# Designing a minibinder for a DUF721 protein

A lone phenylalanine, set among leucines and a valine on a helix, marked the binding site of the target, a DUF721 domain-containing protein from Bacteroidota.

Target sequence: MRKSNTENIGNLLQDFVRILNIDEKLKETKIISAWEKLVGKRISKATSNIYIRNHILYVHVSSSIVRQELSMVKEDLLMRLNTEQAEGLLDKIVIK

Starting binder, 87 residues in three helices: SEEEDEGLSPEERADRELKRAIDELKDVMERAMENGEATKEQKEEVEELLEEIKEMVGSKNLDFKEKLARRGRIRRLIRLLEAIIAQ

Predicted structure:
């Protein structure tokens, strides 16, 4: 059988996967910046680490009082982040 | 959990579905990079769909209709890549 009529498309796809990954990272950076603006300086100072993994925003806080405050409003914060910056990128927020 | 979708507005559901479609596209593309032998016609169709989707990447403030159209093109590319992998 003559198989010279097909081509491997791997390089074409590899370039596009890179574009999608860069776009997602840019959106994640904007979400983290938007979170800091939404919660204000007091809560931002209590935040020891913040990152996104598998569409989940993880927020590590050094104060149990701040953790409780954030937990009470996290669904509202999630909605605001997804509307303003994320285009639905986040599934949930986890406060640690 | 899985029940979270019950409380979503139509716009929130569209956002989640677009996100899921993008994730699925990445997975299929990685598999096709390993096993993607395409005819010239198939390659041309892949290129056309990639260009259409590429123009949508980074777009902001998509309305509901635009989100559905973007999801549709992504799903068409997924189906094409799956067909290429299966042959």
């Amino acid at each position: 059988m003559r198989k010279s009529n097909t081509e491997n498309i791997g390089n074409l796809l590899q370039d596009f996967v890179r574009i999608l990954n860069i776009d997602e990272k840019l959106k994640e950076t904007k979400i983290i910046s938007a979170w800091e603006k939404l919660v204000g300086k007091r809560i931002s100072k209590a935040t020891s680490n913040i990152y996104i993994r598998n569409h989940i925003l993880y927020v590590h806080v050094s104060s149990s009082i701040v953790r409780q405050e954030l937990s009470m409003v996290k669904e509202d914060l999630l909605m605001r982040l997804n509307t303003e910056q994320a285009e639905g990128l986040l599934d949930k927020i986890v406060i640690k | 959990s899985e029940e979270e979708d019950e409380g979503l507005s139509p716009e929130e559901r569209a956002d989640r579905e677009l996100k899921r479609a993008i994730d699925e596209l990445k997975d299929v593309m990685e598999r096709a990079m390993e096993n993607g032998e395409a005819t010239k016609e198939q390659k041309e169709e892949v290129e056309e769909l990639l260009e259409e989707i590429k123009e949508m990447v980074g777009s902001k403030n998509l309305d509901f209709k635009e989100k559905l159209a973007r999801r549709g093109r992504i799903r068409r590319l997924i189906r094409l890549l799956e067909a290429i992998i299966a042959q």

Nothing here was measured: the structures were predicted, and each effect on binding was judged from a model's rating of the interface.

Target Phe16 met binder Met29, Leu50, Ile53 and Lys54. Each step applied several swaps to the incumbent, the best binder so far, and these were carried forward only if the variant ranked higher. Outcomes therefore belonged to whole sets of swaps.

## Step 1

Asp15Tyr, Lys19Ala, Met29Ala and Ala38His came first. On the target, Glu87 and Gly88 had met binder Asp15; His55, Gly88, Leu89 and Asp91 had engaged Lys19; Leu13, Phe16 and Val17 had cradled Met29; and Glu7 had paired backbones with Ala38.

Predicted affinity decreased sharply. No reliable complex emerged, perhaps because two alanines left too much surface uncovered.

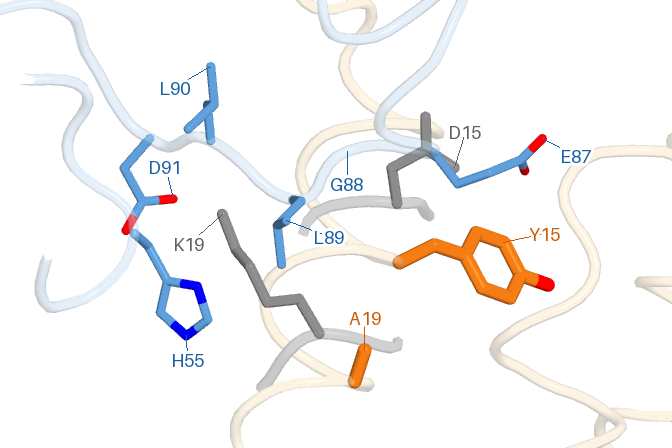
Lys19Ala and Asp15Tyr overlaid on the earlier pose, with old side chains gray, new ones orange, and target residues including His55, Glu87 and Asp91 blue. Each close-up shows one of several predicted models, with close polar atoms joined by dashes; the text follows the consensus of the predictions, so the two can differ.

## Step 2

Glu12Ser, Glu47Val, Lys54Met and Lys67Val followed. Glu47 had rested on target Leu12, and Lys54 on target Phe16 and Ile19. Lys67 had grazed target Glu87, while Glu12 lacked a steady partner.

The variant ranked far lower. Its placement was uncertain, and the old contacts offered no clear explanation.

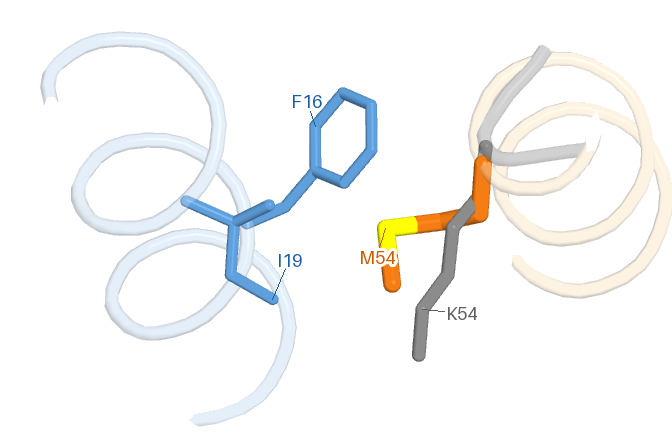
Lys54Met beside target Phe16 and Ile19.

## Step 3

This step combined Glu12Lys, Asp15Glu, Leu25Phe and Met33Tyr. Met33 had covered target Gly10, Leu13 and Gln14, Leu25 had brushed target Phe16 and Leu20, and Asp15 had met target Glu87 and Gly88.

Computed binding went down steeply, leaving no dependable pose. Two added rings may have crowded the target helix.

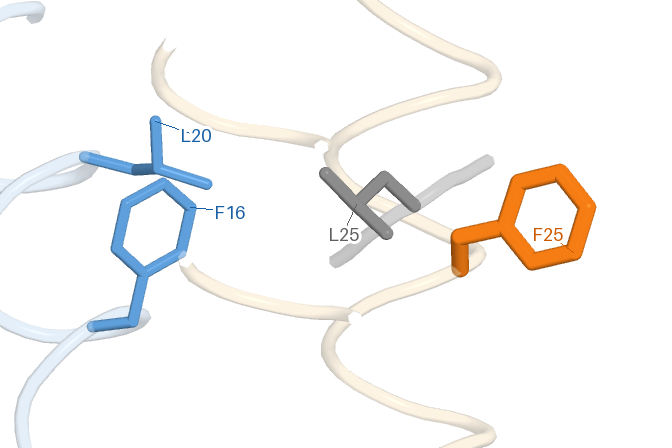
Leu25Phe overlaid on the earlier pose, near target Phe16 and Leu20.

## Step 4

Arg16Tyr, Val57Lys and Ile84Trp replaced, respectively, a salt-bridge partner of target Asp91 and side chains lying against target Asp23 and Ile9.

The set was predicted to weaken binding greatly. The binder could not be placed reliably, possibly reflecting the lost charge pair or tryptophan's bulk.

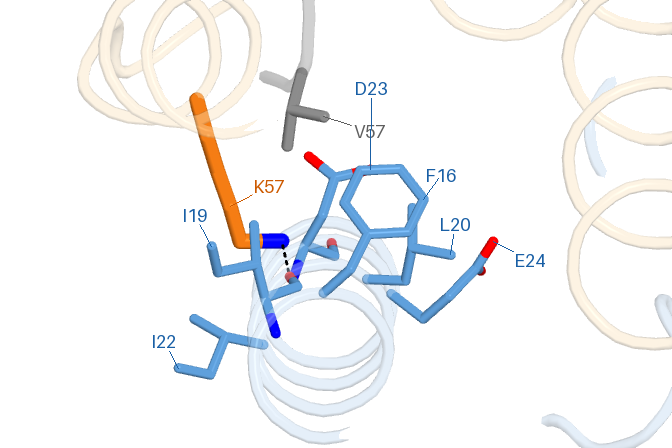
Val57Lys near target Ile19, Leu20 and Asp23.

## Step 5

Asp23Ala and Leu25Ile accompanied the loop swaps Gly36Arg and Glu37Asp. Binder Asp23 had hydrogen-bonded to target His55, and Gly36 and Glu37 to the target backbone at Ile9 and Asn8.

This design was far inferior by the score, with no trustworthy pose. Glycine permits unusual backbone angles, so replacing it may have distorted the loop.

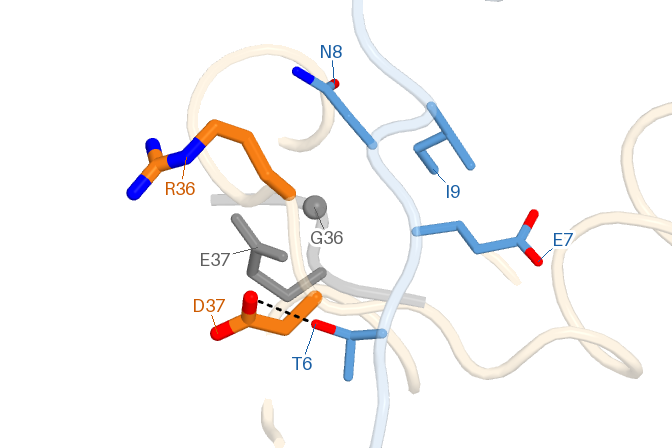
Gly36Arg and Glu37Asp beside target Thr6 through Ile9.

## Step 6

The swaps were Lys19Val, Leu50Met and Leu81Ile. Lys19 had touched target His55 and Leu89, hydrogen-bonded to the Gly88 and Leu89 backbone, and formed a salt bridge with Asp91. Leu50 had contacted target Leu12 and Phe16, and Leu81 target Leu13.

Predicted affinity increased greatly, and this variant became the incumbent.

Val19 sat against target Gly88 and Leu89 without lysine's polar bonds. Met50 kept leucine's partners and added target Leu13, which Ile81 only grazed. Binder Lys26 and Met33 also reached target Val17, although some contacts elsewhere disappeared, including binder Gly58's hydrogen bond to target Asp23. Flexible methionine and compact valine plausibly improved the nonpolar fit, but no swap was tested alone.

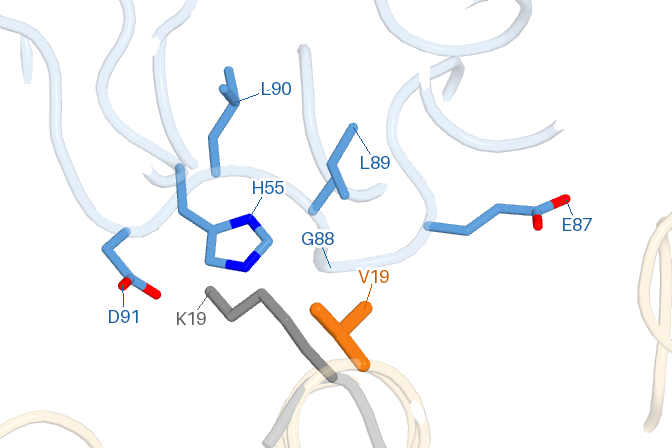
Lys19Val beside target His55, Gly88, Leu89 and Asp91.

## Step 7

Val28Glu, Lys40Arg and Phe64Leu came next. Lys40 had skimmed target Asn5, and the other two had no lasting target contact.

Computed binding went far down, and the binding mode became unclear. The contacts did not explain why.

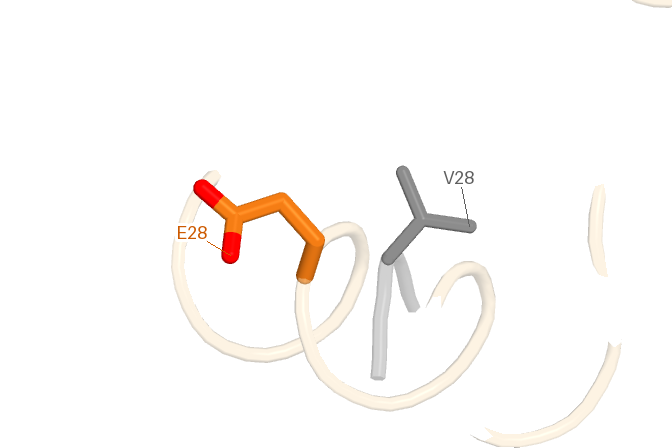
Val28Glu overlaid on the earlier pose, with no target residue close enough to draw.

## Step 8

Arg16Gln, Met33Leu and Glu47Gln were tried together. Arg16 had engaged target Gly88 and Asp91, Met33 had spanned target Leu13, Gln14 and Val17, and Glu47 had touched target Leu12.

The result ranked much lower and lacked a convincing pose. Losing arginine's charge or methionine's reach could have contributed.

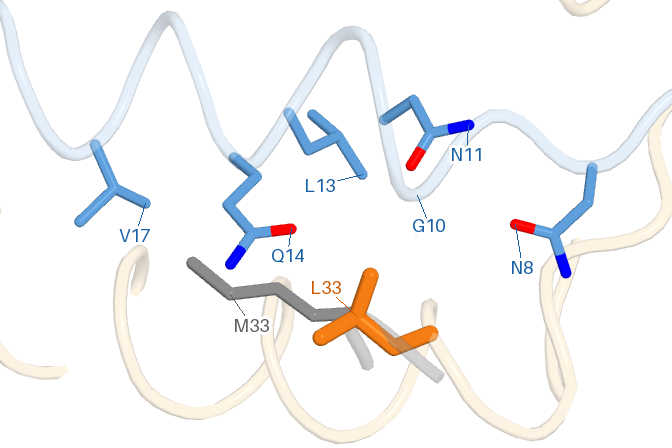
Met33Leu among target Leu13, Gln14 and Val17.

## Step 9

Val19Leu altered the residue against target Gly88 and Leu89, while Leu25Ile and Lys40Asn altered light contacts with target Phe16, Leu20 and Asn5.

Predicted affinity decreased markedly. With no reliable geometry to inspect, the cost of these modest chemical changes went unexplained.

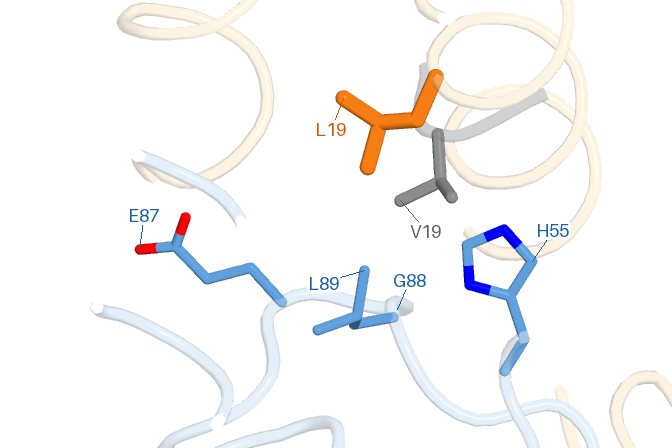
Val19Leu overlaid on the earlier pose, near target Gly88 and Leu89.

## Step 10

Arg16Leu joined Ala38Pro and Glu47Pro. Arg16 had bridged to target Asp91, Ala38 had paired backbones with target Glu7 and touched Ile9, and Glu47 had met target Leu12.

By the score, the variant was greatly inferior, and its pose was unresolved. Proline lacks a backbone NH, so it probably disrupted the loop pairing, the binder's second helix, or both.

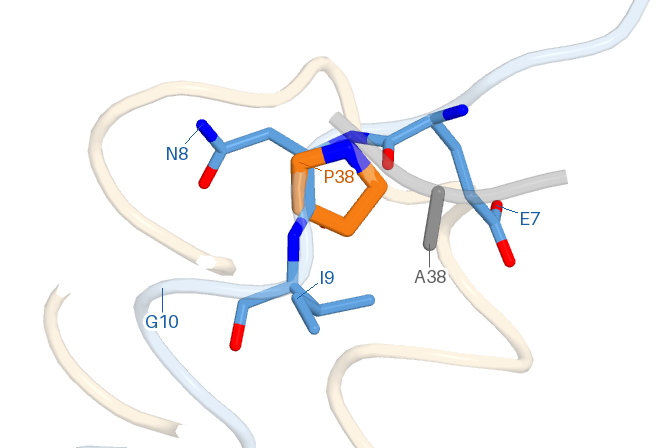
Ala38Pro overlaid on the earlier pose, beside target Glu7 through Gly10.

## Step 11

This step made Val19Ala, Lys26Leu and Ala38Val. Lys26 had lain across target Val17 and Leu20, with a hydrogen bond to Asn21 and a salt bridge to Glu24. Val19 had touched target Gly88 and Leu89, and Ala38 target Glu7 and Ile9.

The trio was predicted to weaken binding substantially.

Leu26 kept the nonpolar contacts but lost both polar bonds. Ala19 merely brushed target His55, Val38 preserved the backbone pairing, and Met50 lost target Leu13. Lysine offers both a greasy stem and a charged tip, and this site probably used both, though thinner packing at binder position 19 may also have mattered.

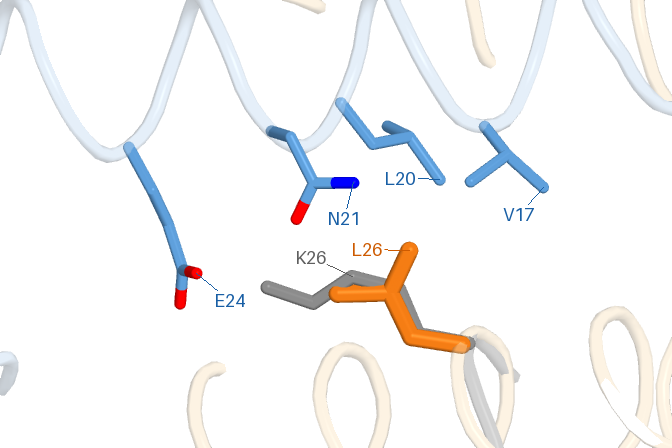
Lys26Leu with target Val17, Leu20, Asn21 and Glu24.

## Step 12

Leu25Tyr, Lys26Glu and Glu37Lys replaced, in order, a light contact with target Phe16 and Leu20, the partner of target Asn21 and Glu24, and a residue hydrogen-bonded to target Asn8.

Computed binding went down heavily, and no clear pose remained. Glu26 may have repelled target Glu24.

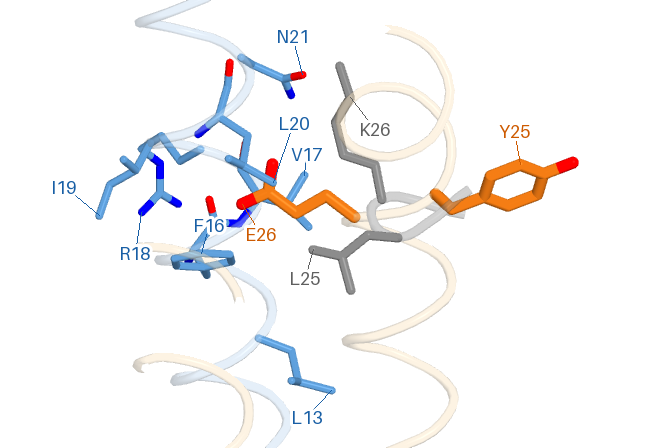
Lys26Glu and Leu25Tyr overlaid on the earlier pose, near target Phe16, Val17, Leu20 and Asn21.

## Step 13

Glu12Leu, Arg16Lys, Ala38Gln and Glu47Arg were combined. Glu12 had grazed target Met79 and Thr83. The other residues' partners had included target Asp91, Glu7 and Leu12, respectively.

The design ranked far below the incumbent. Its position on the target was doubtful, and no single cause stood out.

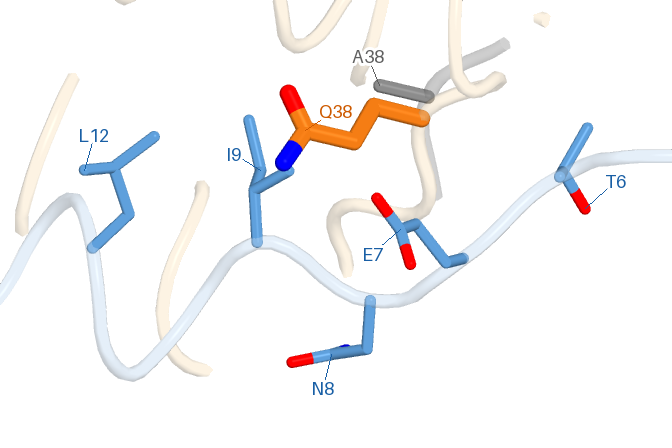
Ala38Gln overlaid on the earlier pose, near target Glu7, Ile9 and Leu12.

## Step 14

The swaps were Glu12Gln, Ser59Lys, Phe64Leu and Ile85Glu. Glu12 had lightly touched target Met79 and Thr83, and Ser59 target Glu87. Phe64 and Ile85 had no steady target partners.

This variant was superior by the score and became the incumbent.

Gln12 grazed target Thr83, the other new residues made no lasting contact, and binder Ile84 regained target Ile9. Direct contacts explained little, so the benefit may have been indirect. Phe64Leu had also appeared in the losing set of step 7, a caution against judging one swap by its group.

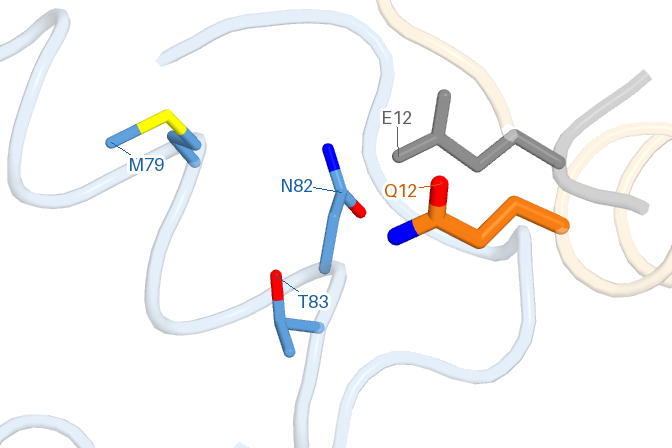
Glu12Gln near target Met79, Asn82 and Thr83.

## Step 15

Arg16Met and Lys26Met replaced the salt-bridge partners of target Asp91 and Glu24, while Ala32Val enlarged a residue just reaching target Leu13.

Predicted affinity decreased steeply.

Val32 settled against target Leu13, but Met16 only skimmed target Gly88 and Asp91, and Met26 touched target Leu20 and Asn21 without polar bonds. The added packing apparently could not repay the lost charge pairs.

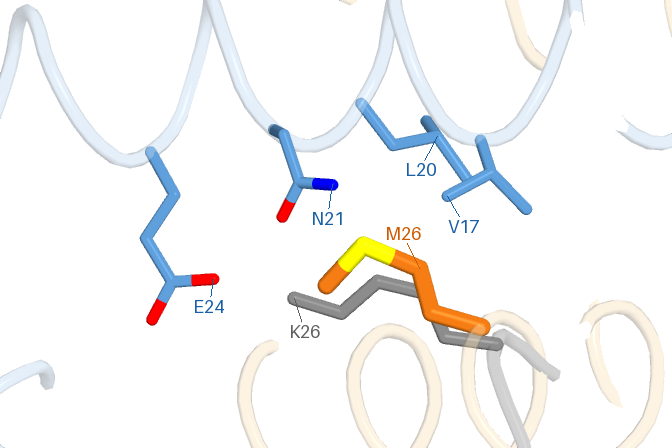
Lys26Met with target Val17, Leu20, Asn21 and Glu24.

## Step 16

Gln12Glu, Val19Asp, Met33Glu and Leu64Lys each introduced a charge. Val19 had met target Gly88 and Leu89, and Met33 target Leu13, Gln14 and Val17. Gln12 had brushed target Thr83, while Leu64 had no regular partner.

The variant ranked much lower, with no credible pose. Burying carboxylates against nonpolar surfaces likely cost too much in lost hydration.

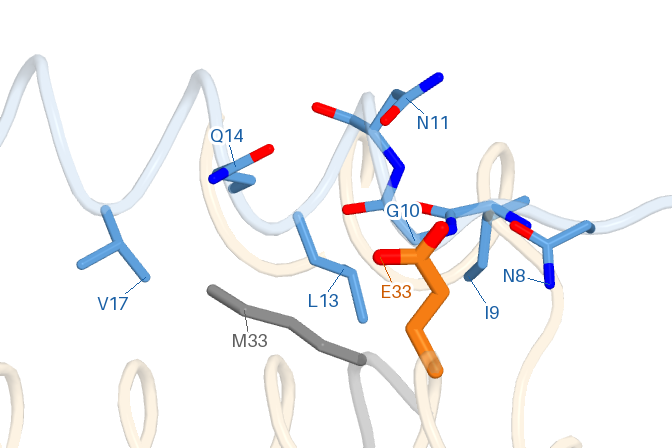
Met33Glu overlaid on the earlier pose, near target Leu13, Gln14 and Val17.

## Step 17

Arg16Val, Lys60Arg and Ile81Ala were applied. Arg16 had paired with target Asp91, Lys60 had sat near the like-charged target Lys30, and Ile81 had grazed target Leu13.

Computed binding went down sharply, and the complex was poorly defined. The missing salt bridge was again a possible cause.

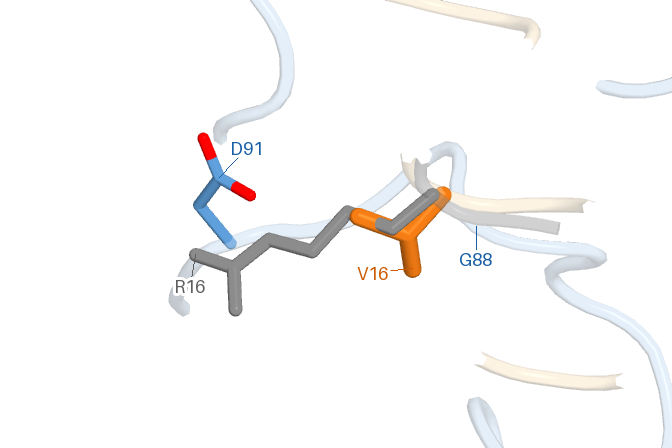
Arg16Val overlaid on the earlier pose, beside target Gly88 and Asp91.

## What the predictions favored

The best design came from step 14 and ranked far higher than the start. It carried Lys19Val, Leu50Met and Leu81Ile, plus Glu12Gln, Ser59Lys, Phe64Leu and Ile85Glu.

Final sequence: SEEEDEGLSPEQRADRELVRAIDELKDVMERAMENGEATKEQKEEVEELMEEIKEMVGKKNLDLKEKLARRGRIRRLIRLIEAIEAQ

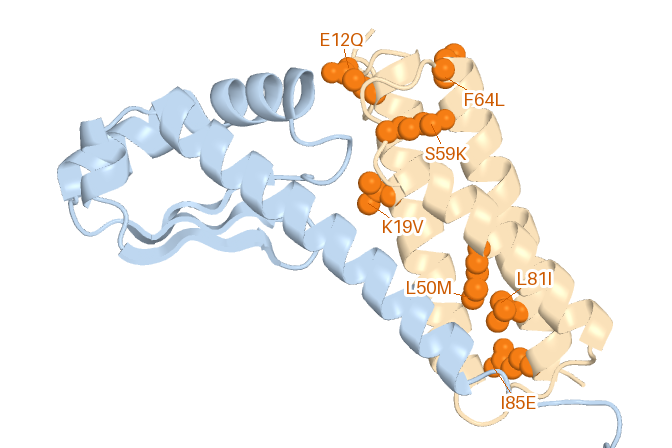
The final complex, with the target pale blue, the binder pale orange, and side chains differing from the start as orange spheres.

The predictions favored flexible nonpolar cover for target Leu12, Leu13, Phe16 and Val17, supplied by binder Met29, Met33 and Met50, with support from Ile53 and the stem of Lys54. At binder position 19, valine suited target Gly88 and Leu89, whereas alanine, leucine and aspartate appeared only in losing sets.

Around that core, the favored binder kept positive side chains at Arg16, for target Asp91, and at Lys26, for target Asn21 and Glu24. Its Asp23 hydrogen-bonded to target His55, and its Gly36–Glu37–Ala38 loop paired with the target backbone from Glu7 to Ile9.

Because swaps came in groups, the cautions remained inferences. The predictions argued against replacing binder Arg16 (even with lysine), Lys26 or Met33, putting charge or aromatic bulk into the nonpolar patch, and bringing proline or larger side chains into the pairing loop.